Side-chain swaps in an antibody Fv modelled against a Caulobacter pentapeptide repeat-containing protein

Target sequence: MDAQITESQLLARYRRGERVFSNLDIVADGSDALESAVLDGVEMRGCCLAVSLRGTSLRRSGMRCNLKTCDFTGADLTGADFRDAALCATTFKGAKMEGARFAGAFFHSYSLADGETPDW

Starting Fv, heavy and light variable domains: VH: EVQLVESGGGVVQPGGSLRLSCAASGFTFSDYEMSWIRQAPGKGLEWVSGIEGKGKRAYYRDSVKGRFTISRDNSRKTLYLQMNSLRAEDTAVYYCARILDTRDYDGGFDYWGQGTTVTVSS VL: DIVMTQTPLSLPVTPGEPASISCRSNQDLRRFGRDSQLEWYLQKPGQSPRLLIYKASDRFSGVPDRFSGSGAGTDFTLRISRVEAEDVGVYYCMQSYKGPRTFGQGTKVDIK

This is the structural model for those sequences.
């Protein structure tokens, strides 16, 4: 079973300088601590996130992981890497996606092609 | 008890249309992605189309794209498949199925209906 | 599309004996280096398919423990430790790694 941390614990670790998070389940704790936070350059390796990232800065982040149920409304995803990510039940309304990569990301029975971005 | 009951199958000429329905009960319908899977006589299983829980996004196998439309009415707990420009190759039993969905897994079909038969022949 | 290949396509069995069915994919089915996105179904004569195994090895609710799944990545096996008469039907593997979901050709299990 993967170790579990909360959105508040993730933010605290990021602010202390951690950038690579491996094999963690990152869950909501009711604080919405990651909304509008800066998580630029974060790299999620084998993680499973179930949090709100509304307005969050994730520039050049590595998000090749399980993002099922995450809310990216208004997030800054410039240059972020979402290749092969699980995107079921996500939303990307108003997100900035310039330079973001989604090739192979999975949305139920559909896999995104090179150059394609979420339109949901 | 989860139940899925298909209806609307029949015999049609090539180029014809049919609308299939799937009545769902025993679960919160709007929480689940639903799919249609078909099985031609004496053949294996083939996924046809899927639609996510809120009905915002639908997906199709390439061979039916542009001819079939999946939809759902969450207030009536019913899944639909509108099939236009039918071809002989569309002849099959059509099953309605629910996605088994957990935090770590979004994959298999945990409950299936009994199927409804579509025959396209001249 | 991911191609799923089952062997054998026909498997005559004697009740009480073990049976094994192989499924191979042309791509690695492991999501994020974790569990393989592979399912097994049984379609009994005259019935719709029923889920037996998901994540390659997890038994679905109500499935007898004589059914087990194993393997990872590209090679998978469904095993029935002691076949019963009620196990007759067609077994399908399916990948759920990447859309469109695709099934193996099926393995017809029959009593000799």
């Amino acid at each position: 079973m993967d170790a579990q941390i909360t959105e508040s614990q993730l933010l605290a670790r990021y602010r202390r300088g951690e950038r690579v998070f491996s094999n963690l389940d990152i869950v909501a704790d009711g604080s919405d601590a990651l909304e509008s936070a800066v998580l630029d350059g974060v790299e999620m390796r084998g993680c499973c996130l179930a949090v709100s990232l509304r307005g969050t800065s994730l520039r050049r982040s590595g998000m090749r992981c399980n993002l099922k149920t995450c809310d990216f409304t208004g997030a800054d995803l410039t240059g972020a890497d979402f290749r092969d990510a699980a995107l079921c039940a996500t939303t990307f309304k108003g997100a900035k996606m310039e330079g973001a990569r989604f090739a192979g990301a999975f949305f139920h029975s559909y896999s995104l092609a090179d150059g394609e971005t979420p339109d949901w | 008890e989860v139940q899925l009951v298909e209806s609307g199958g029949g015999v049609v000429q090539p180029g014809g249309s049919l609308r299939l329905s799937c009545a769902a009960s025993g679960f919160t319908f709007s929480d689940y992605e639903m799919s249609w899977i078909r099985q031609a006589p004496g053949k294996g299983l083939e996924w046809v189309s899927g639609i996510e829980g809120k009905g915002k996004r639908a997906y199709y196998r390439d061979s039916v794209k542009g001819r079939f439309t999946i939809s759902r009415d969450n207030s009536r707990k019913t899944l639909y498949l509108q099939m236009n420009s039918l071809r002989a190759e569309d002849t099959a039993v059509y099953y309605c199925a629910r996605i088994l969905d957990t935090r770590d897994y979004d994959g298999g079909f945990d409950y299936w209906g009994q199927g409804t038969t579509v025959t396209v022949s001249s | 599309d991911i191609v799923m290949t089952q062997t054998p396509l026909s498997l005559p069995v004697t009740p009480g004996e073990p049976a094994s069915i192989s499924c191979r994919s042309n791509q690695d089915l492991r999501r994020f280096g974790r569990d393989s996105q592979l399912e097994w179904y049984l379609q009994k004569p005259g019935q719709s398919p029923r889920l037996l195994i998901y994540k390659a090895s997890d038994r679905f609710s109500g499935v007898p423990d004589r059914f087990s799944g194993s393997g990872a990545g590209t090679d998978f096996t469904l095993r029935i430790s002691r076949v019963e008469a009620e196990d007759v039907g067609v077994y399908y593997c399916m990948q759920s790694y990447k859309g469109p979901r695709t099934f193996g050709q099926g393995t017809k299990v029959d009593i000799k």

The site spanned target loops around Arg64 to Lys68 and Ala85 to Cys88, the stretch from Phe106 to Tyr110, and residues near both ends of the chain. All structures and binding outcomes described here were predicted computationally, and none was measured. Residues are numbered sequentially along each chain, without an antibody numbering scheme. Those marked heavy or light belong to the Fv, and all others to the target. Each variant was compared with the parent sequence, meaning the best design up to that point.

The first swap, heavy Gly55→Ile, replaced a CDR-H2 residue that had no consistent target contact. Under this swap, the predicted interface became neither stronger nor weaker, and the parent sequence was kept. The isoleucine lay against Trp120, and light Arg101 gained a hydrogen bond to the His108 backbone, but these additions brought no clear benefit.

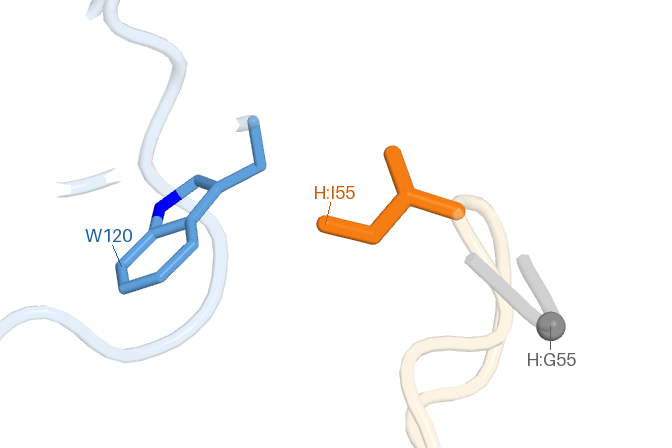
Heavy Gly55→Ile beside Trp120, with the old binder superposed on the new pose, the old side chain in gray, the new one in orange and target residues in blue. These views use one predicted model apiece and draw its polar contacts as dashes; the text counts only contacts that most of the models share.

Light Phe32→Arg altered a CDR-L1 residue whose ring packed against Arg64, Cys65, Asn66, Ala85 and Ala86. According to the structural model, the swap greatly decreased binding. The variant could not be placed reliably on the target. A flexible cation was probably a poor substitute for a flat ring, particularly beside the positive Arg64.

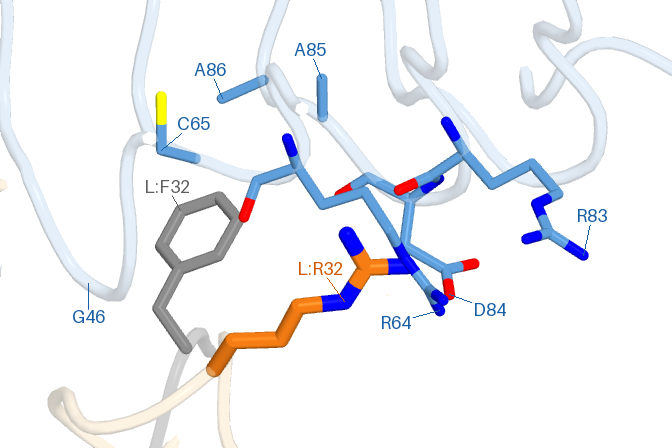
Light Phe32→Arg, superposed on the earlier pose, near Arg64, Cys65, Ala85 and Ala86.

Light Gly99→Tyr put a large ring into CDR-L3, where the glycine had only grazed Ser109 and Ser111. The predicted result was much poorer binding. No dependable pose emerged, possibly because the loop ran too close to the target to admit a ring, or needed a backbone shape that glycine adopts more easily.

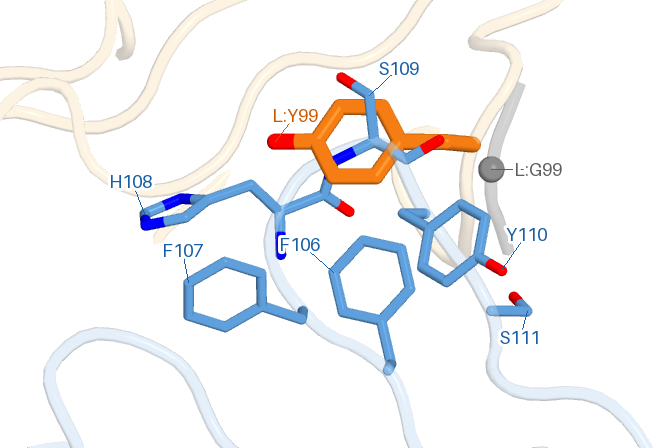
Light Gly99→Tyr, superposed on the earlier pose, with the stretch from Phe106 to Ser111.

Light Arg101→His changed a CDR-L3 residue that hydrogen-bonded to Ser109. Applied to the parent sequence, the swap was about neutral for predicted binding and was not retained. Histidine kept a hydrogen bond to Ser109 and also packed against it, suggesting that arginine's length and charge were dispensable here.

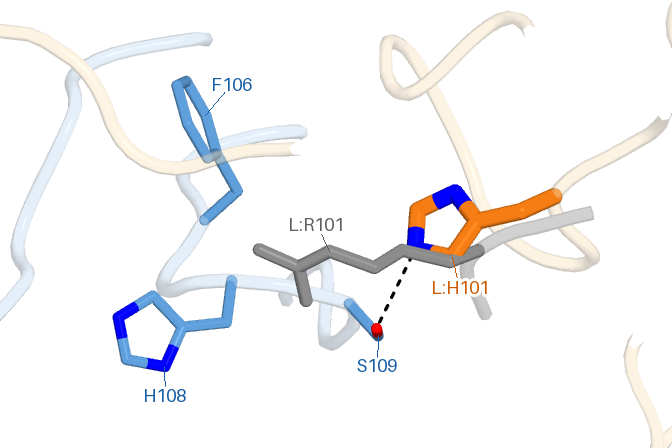
Light Arg101→His with Phe106, His108 and Ser109.

Light Phe32→Lys again replaced the ring that rested on the Arg64 and Ala85 loops. The variant's predicted affinity was far lower than that of the parent sequence. As with arginine, the model found no trustworthy pose, consistent with a patch that suits broad, uncharged side chains better than slender, positive ones.

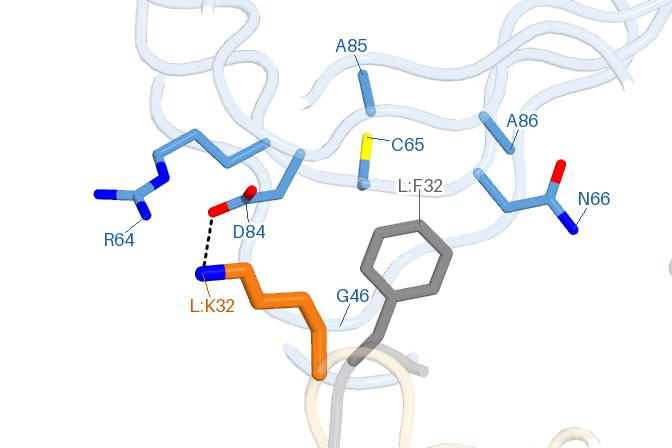
Light Phe32→Lys with Arg64, Cys65, Asn66, Ala85 and Ala86.

Light Phe32→Trp placed a larger aromatic group at the same position between these loops. Under this swap, the predicted interface became stronger, and the variant became the parent sequence. Tryptophan preserved the phenylalanine's packing, reached Phe106, and hydrogen-bonded to the backbone of Arg64 and Asp84. Elsewhere, heavy Glu33 gained a bond to the Ser109 backbone, while heavy Asp106 lost contact with Cys88. The indole probably helped by combining a wider face with an NH donor, which phenylalanine lacks.

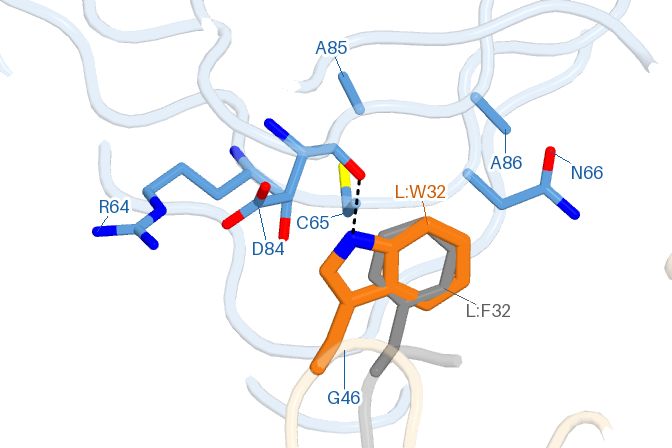
Light Phe32→Trp with Arg64, Cys65, Asn66, Asp84, Ala85 and Ala86.

Heavy Glu33→Arg reversed the charge of a CDR-H1 residue that packed on His108 and hydrogen-bonded to both His108 and Ser109. According to the model, binding decreased sharply. The complex had no reliable pose. Arginine is longer than glutamate and donates hydrogen bonds instead of accepting them, so it probably could not pair with the same groups.

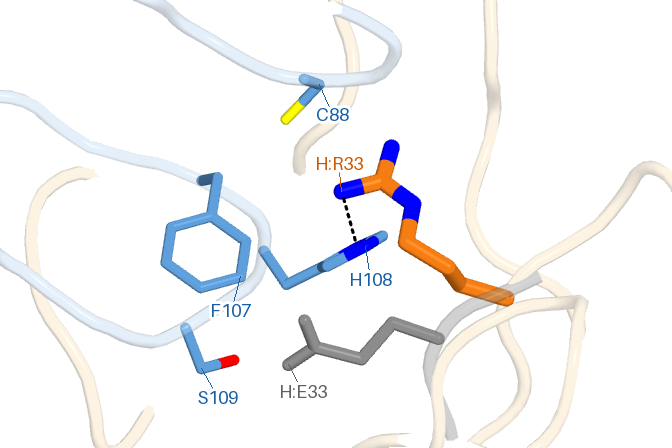
Heavy Glu33→Arg with Phe107, His108 and Ser109.

Light Arg101→Phe exchanged the side chain that hydrogen-bonded to Ser109 for a nonpolar ring. The prediction was improved binding, and the swap was carried forward alongside light Trp32. Phenylalanine packed on Ser109, which heavy Tyr59 ceased to touch. Heavy Ile99 now packed on His108, and heavy Asp106 bonded to that residue's backbone. Since histidine had been neutral in an earlier parent, the gain may have come from a more hydrophobic ring helping the neighboring loops settle around His108.

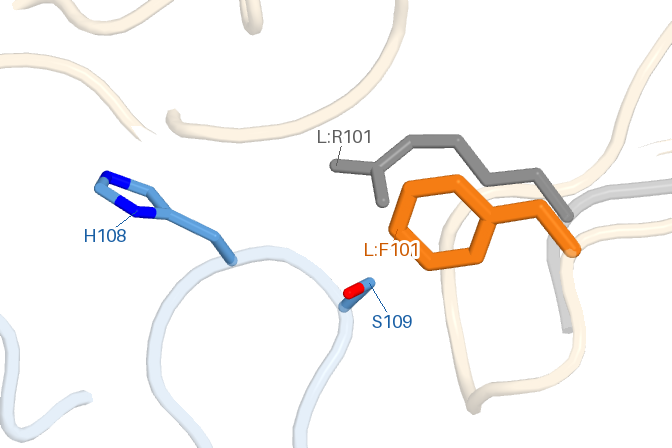
Light Arg101→Phe with His108 and Ser109.

Heavy Asp106→Asn removed the charge from a CDR-H3 residue that packed on Lys68 and His108 and bonded to the His108 backbone. Applied to the parent sequence, it left predicted binding essentially unchanged and was not kept. Asparagine gave up His108, hydrogen-bonded to Lys68, and packed on Lys68 and Cys88. Heavy Trp47 gained contact with Ser109, and heavy Asp101 lost a bond to His108. These exchanges apparently balanced out.

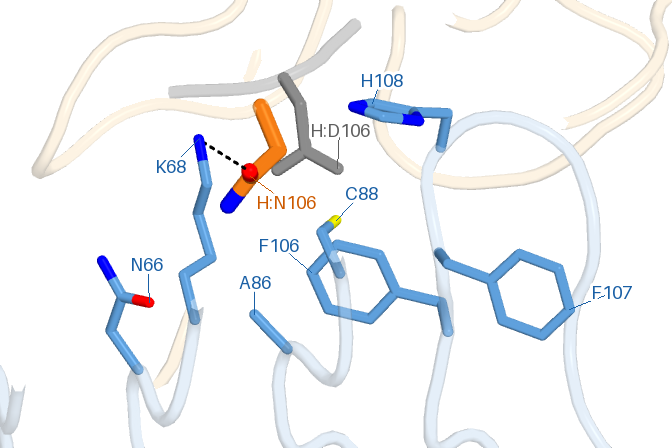
Heavy Asp106→Asn with Lys68, Cys88 and His108.

Heavy Glu33→Gln substituted an amide for the carboxylate that lay against His108 and bonded to the side chain and backbone of Ser109. The variant's computed affinity was lower than the parent's. Glutamine still packed on His108 but no longer bonded to Ser109. Heavy Asp101 and heavy Asp106 lost their bonds to His108, although heavy Tyr59 gained packing on Phe107. Together with the arginine result, this suggested that the position needed a charged hydrogen-bond acceptor, and that shape alone was insufficient.

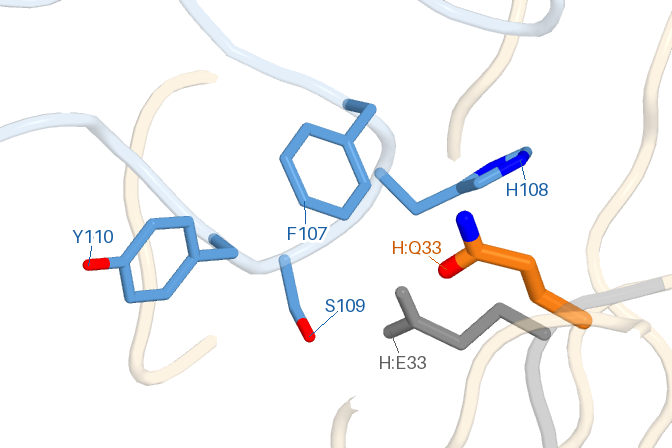
Heavy Glu33→Gln with Phe107, His108, Ser109 and Tyr110.

Light Arg31→Val shortened a CDR-L1 side chain that packed on Phe106. Under this swap, the modelled interface became much weaker. No convincing pose was obtained. Valine may have been too short to cover the ring, and it could not offer the attraction that a cation has for an aromatic face.

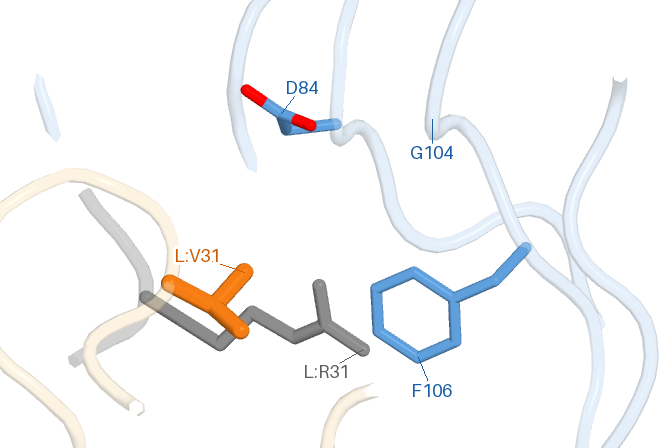
Light Arg31→Val with Asp84, Gly104 and Phe106.

Heavy Gly50→Tyr added bulk at a CDR-H2 position with no persistent target contact. According to the structural model, the swap decreased binding. The tyrosine only brushed Ser109, while heavy Asp106 lost its hold on His108 and heavy Asp101 lost its bond to the same residue. The ring probably crowded its neighbors while adding little contact of its own.

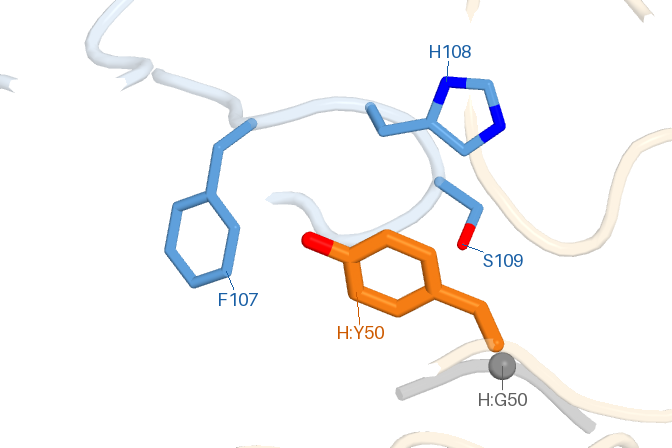
Heavy Gly50→Tyr with Phe107, His108 and Ser109.

Light Arg31→Tyr offered Phe106 an aromatic partner in place of the arginine that packed on it. The model predicted much poorer binding. Tyrosine still touched Phe106, and heavy Asp106 gained contact with Cys88. However, light Trp32 lost Phe106, light Arg34 lost a hydrogen bond to Asn23, and heavy Asp101 lost its bond to His108. Taken with the valine result, this implied that contact with Phe106 was not enough, and that arginine's charge or flexible reach helped seat CDR-L1.

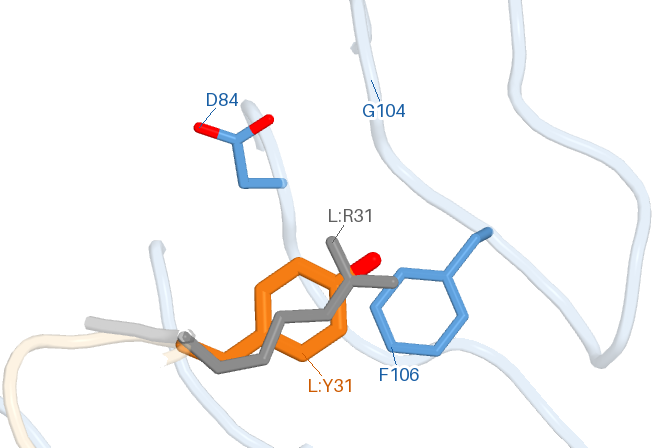
Light Arg31→Tyr with Asp84, Gly104 and Phe106.

Heavy Gly55→Ile was tested again, now with light Trp32 and light Phe101 present, the glycine still having no consistent target contact. Applied to this parent sequence, the swap favored predicted binding and was retained. Isoleucine again packed on Trp120, and heavy Trp47 gained contact with Ser109. Heavy Tyr59 lost Tyr110, and heavy Asp101 and heavy Asp106 lost their bonds to His108 and its backbone, respectively, so those losses did not always accompany a poorer prediction. Covering the indole with a nonpolar side chain plausibly helped, but the contacts did not explain why the same swap had earlier been neutral.

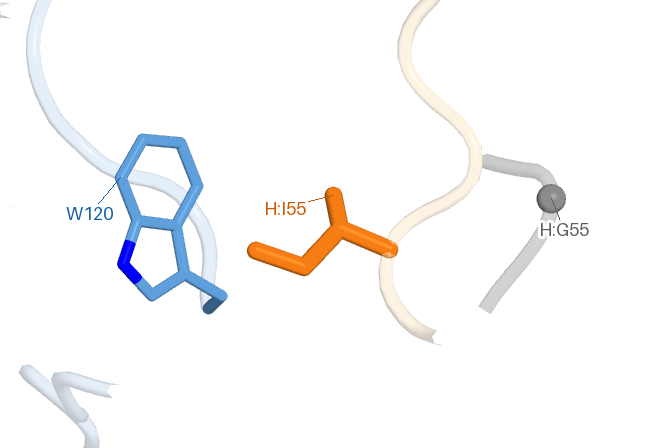
Heavy Gly55→Ile beside Trp120, with the old binder superposed on the new pose.

The best design overall combined light Phe32→Trp, light Arg101→Phe and heavy Gly55→Ile. It had a confidently modelled interface and was predicted to bind far better than the starting Fv.

Final sequence: VH: EVQLVESGGGVVQPGGSLRLSCAASGFTFSDYEMSWIRQAPGKGLEWVSGIEGKIKRAYYRDSVKGRFTISRDNSRKTLYLQMNSLRAEDTAVYYCARILDTRDYDGGFDYWGQGTTVTVSS VL: DIVMTQTPLSLPVTPGEPASISCRSNQDLRRWGRDSQLEWYLQKPGQSPRLLIYKASDRFSGVPDRFSGSGAGTDFTLRISRVEAEDVGVYYCMQSYKGPFTFGQGTKVDIK

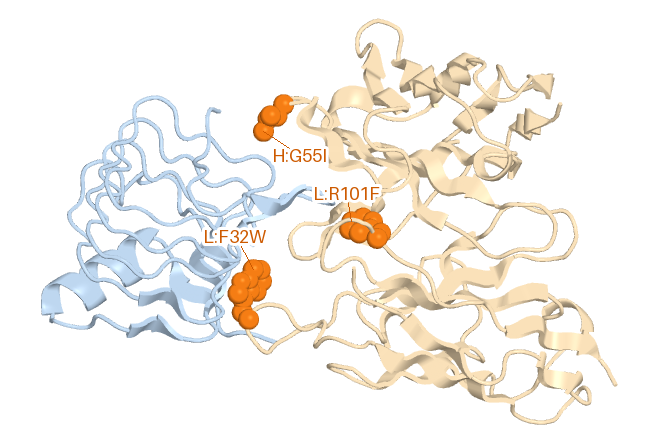
The whole final complex, with the target in pale blue, the binder in pale orange and side chains that differ from the start as orange spheres.

For this target, the predictions favored a large aromatic residue at light 32, with tryptophan covering the Arg64 and Ala85 loops and bonding to the Asp84 backbone, and arginine beside it at light 31 against Phe106. Around His108 and Ser109, they favored glutamate at heavy 33, phenylalanine at light 101 and glycine at light 99, whose backbone bonded to that of Ser109 in the final model. Isoleucine at heavy 55 suited Trp120, but helped only once the light-chain swaps were present, and heavy 106 tolerated either aspartate or asparagine. Salt bridges completed the modelled interface, though no swap tested them: heavy Arg57 with Glu116 and Asp119, heavy Asp101 with Lys68, heavy Arg103 with Asp25, and light Arg34 with Asp2. The predictions argued against positive side chains at light 32, neutralizing or reversing the charge at heavy 33, valine or tyrosine at light 31, and bulky rings in place of the glycines at light 99 and heavy 50.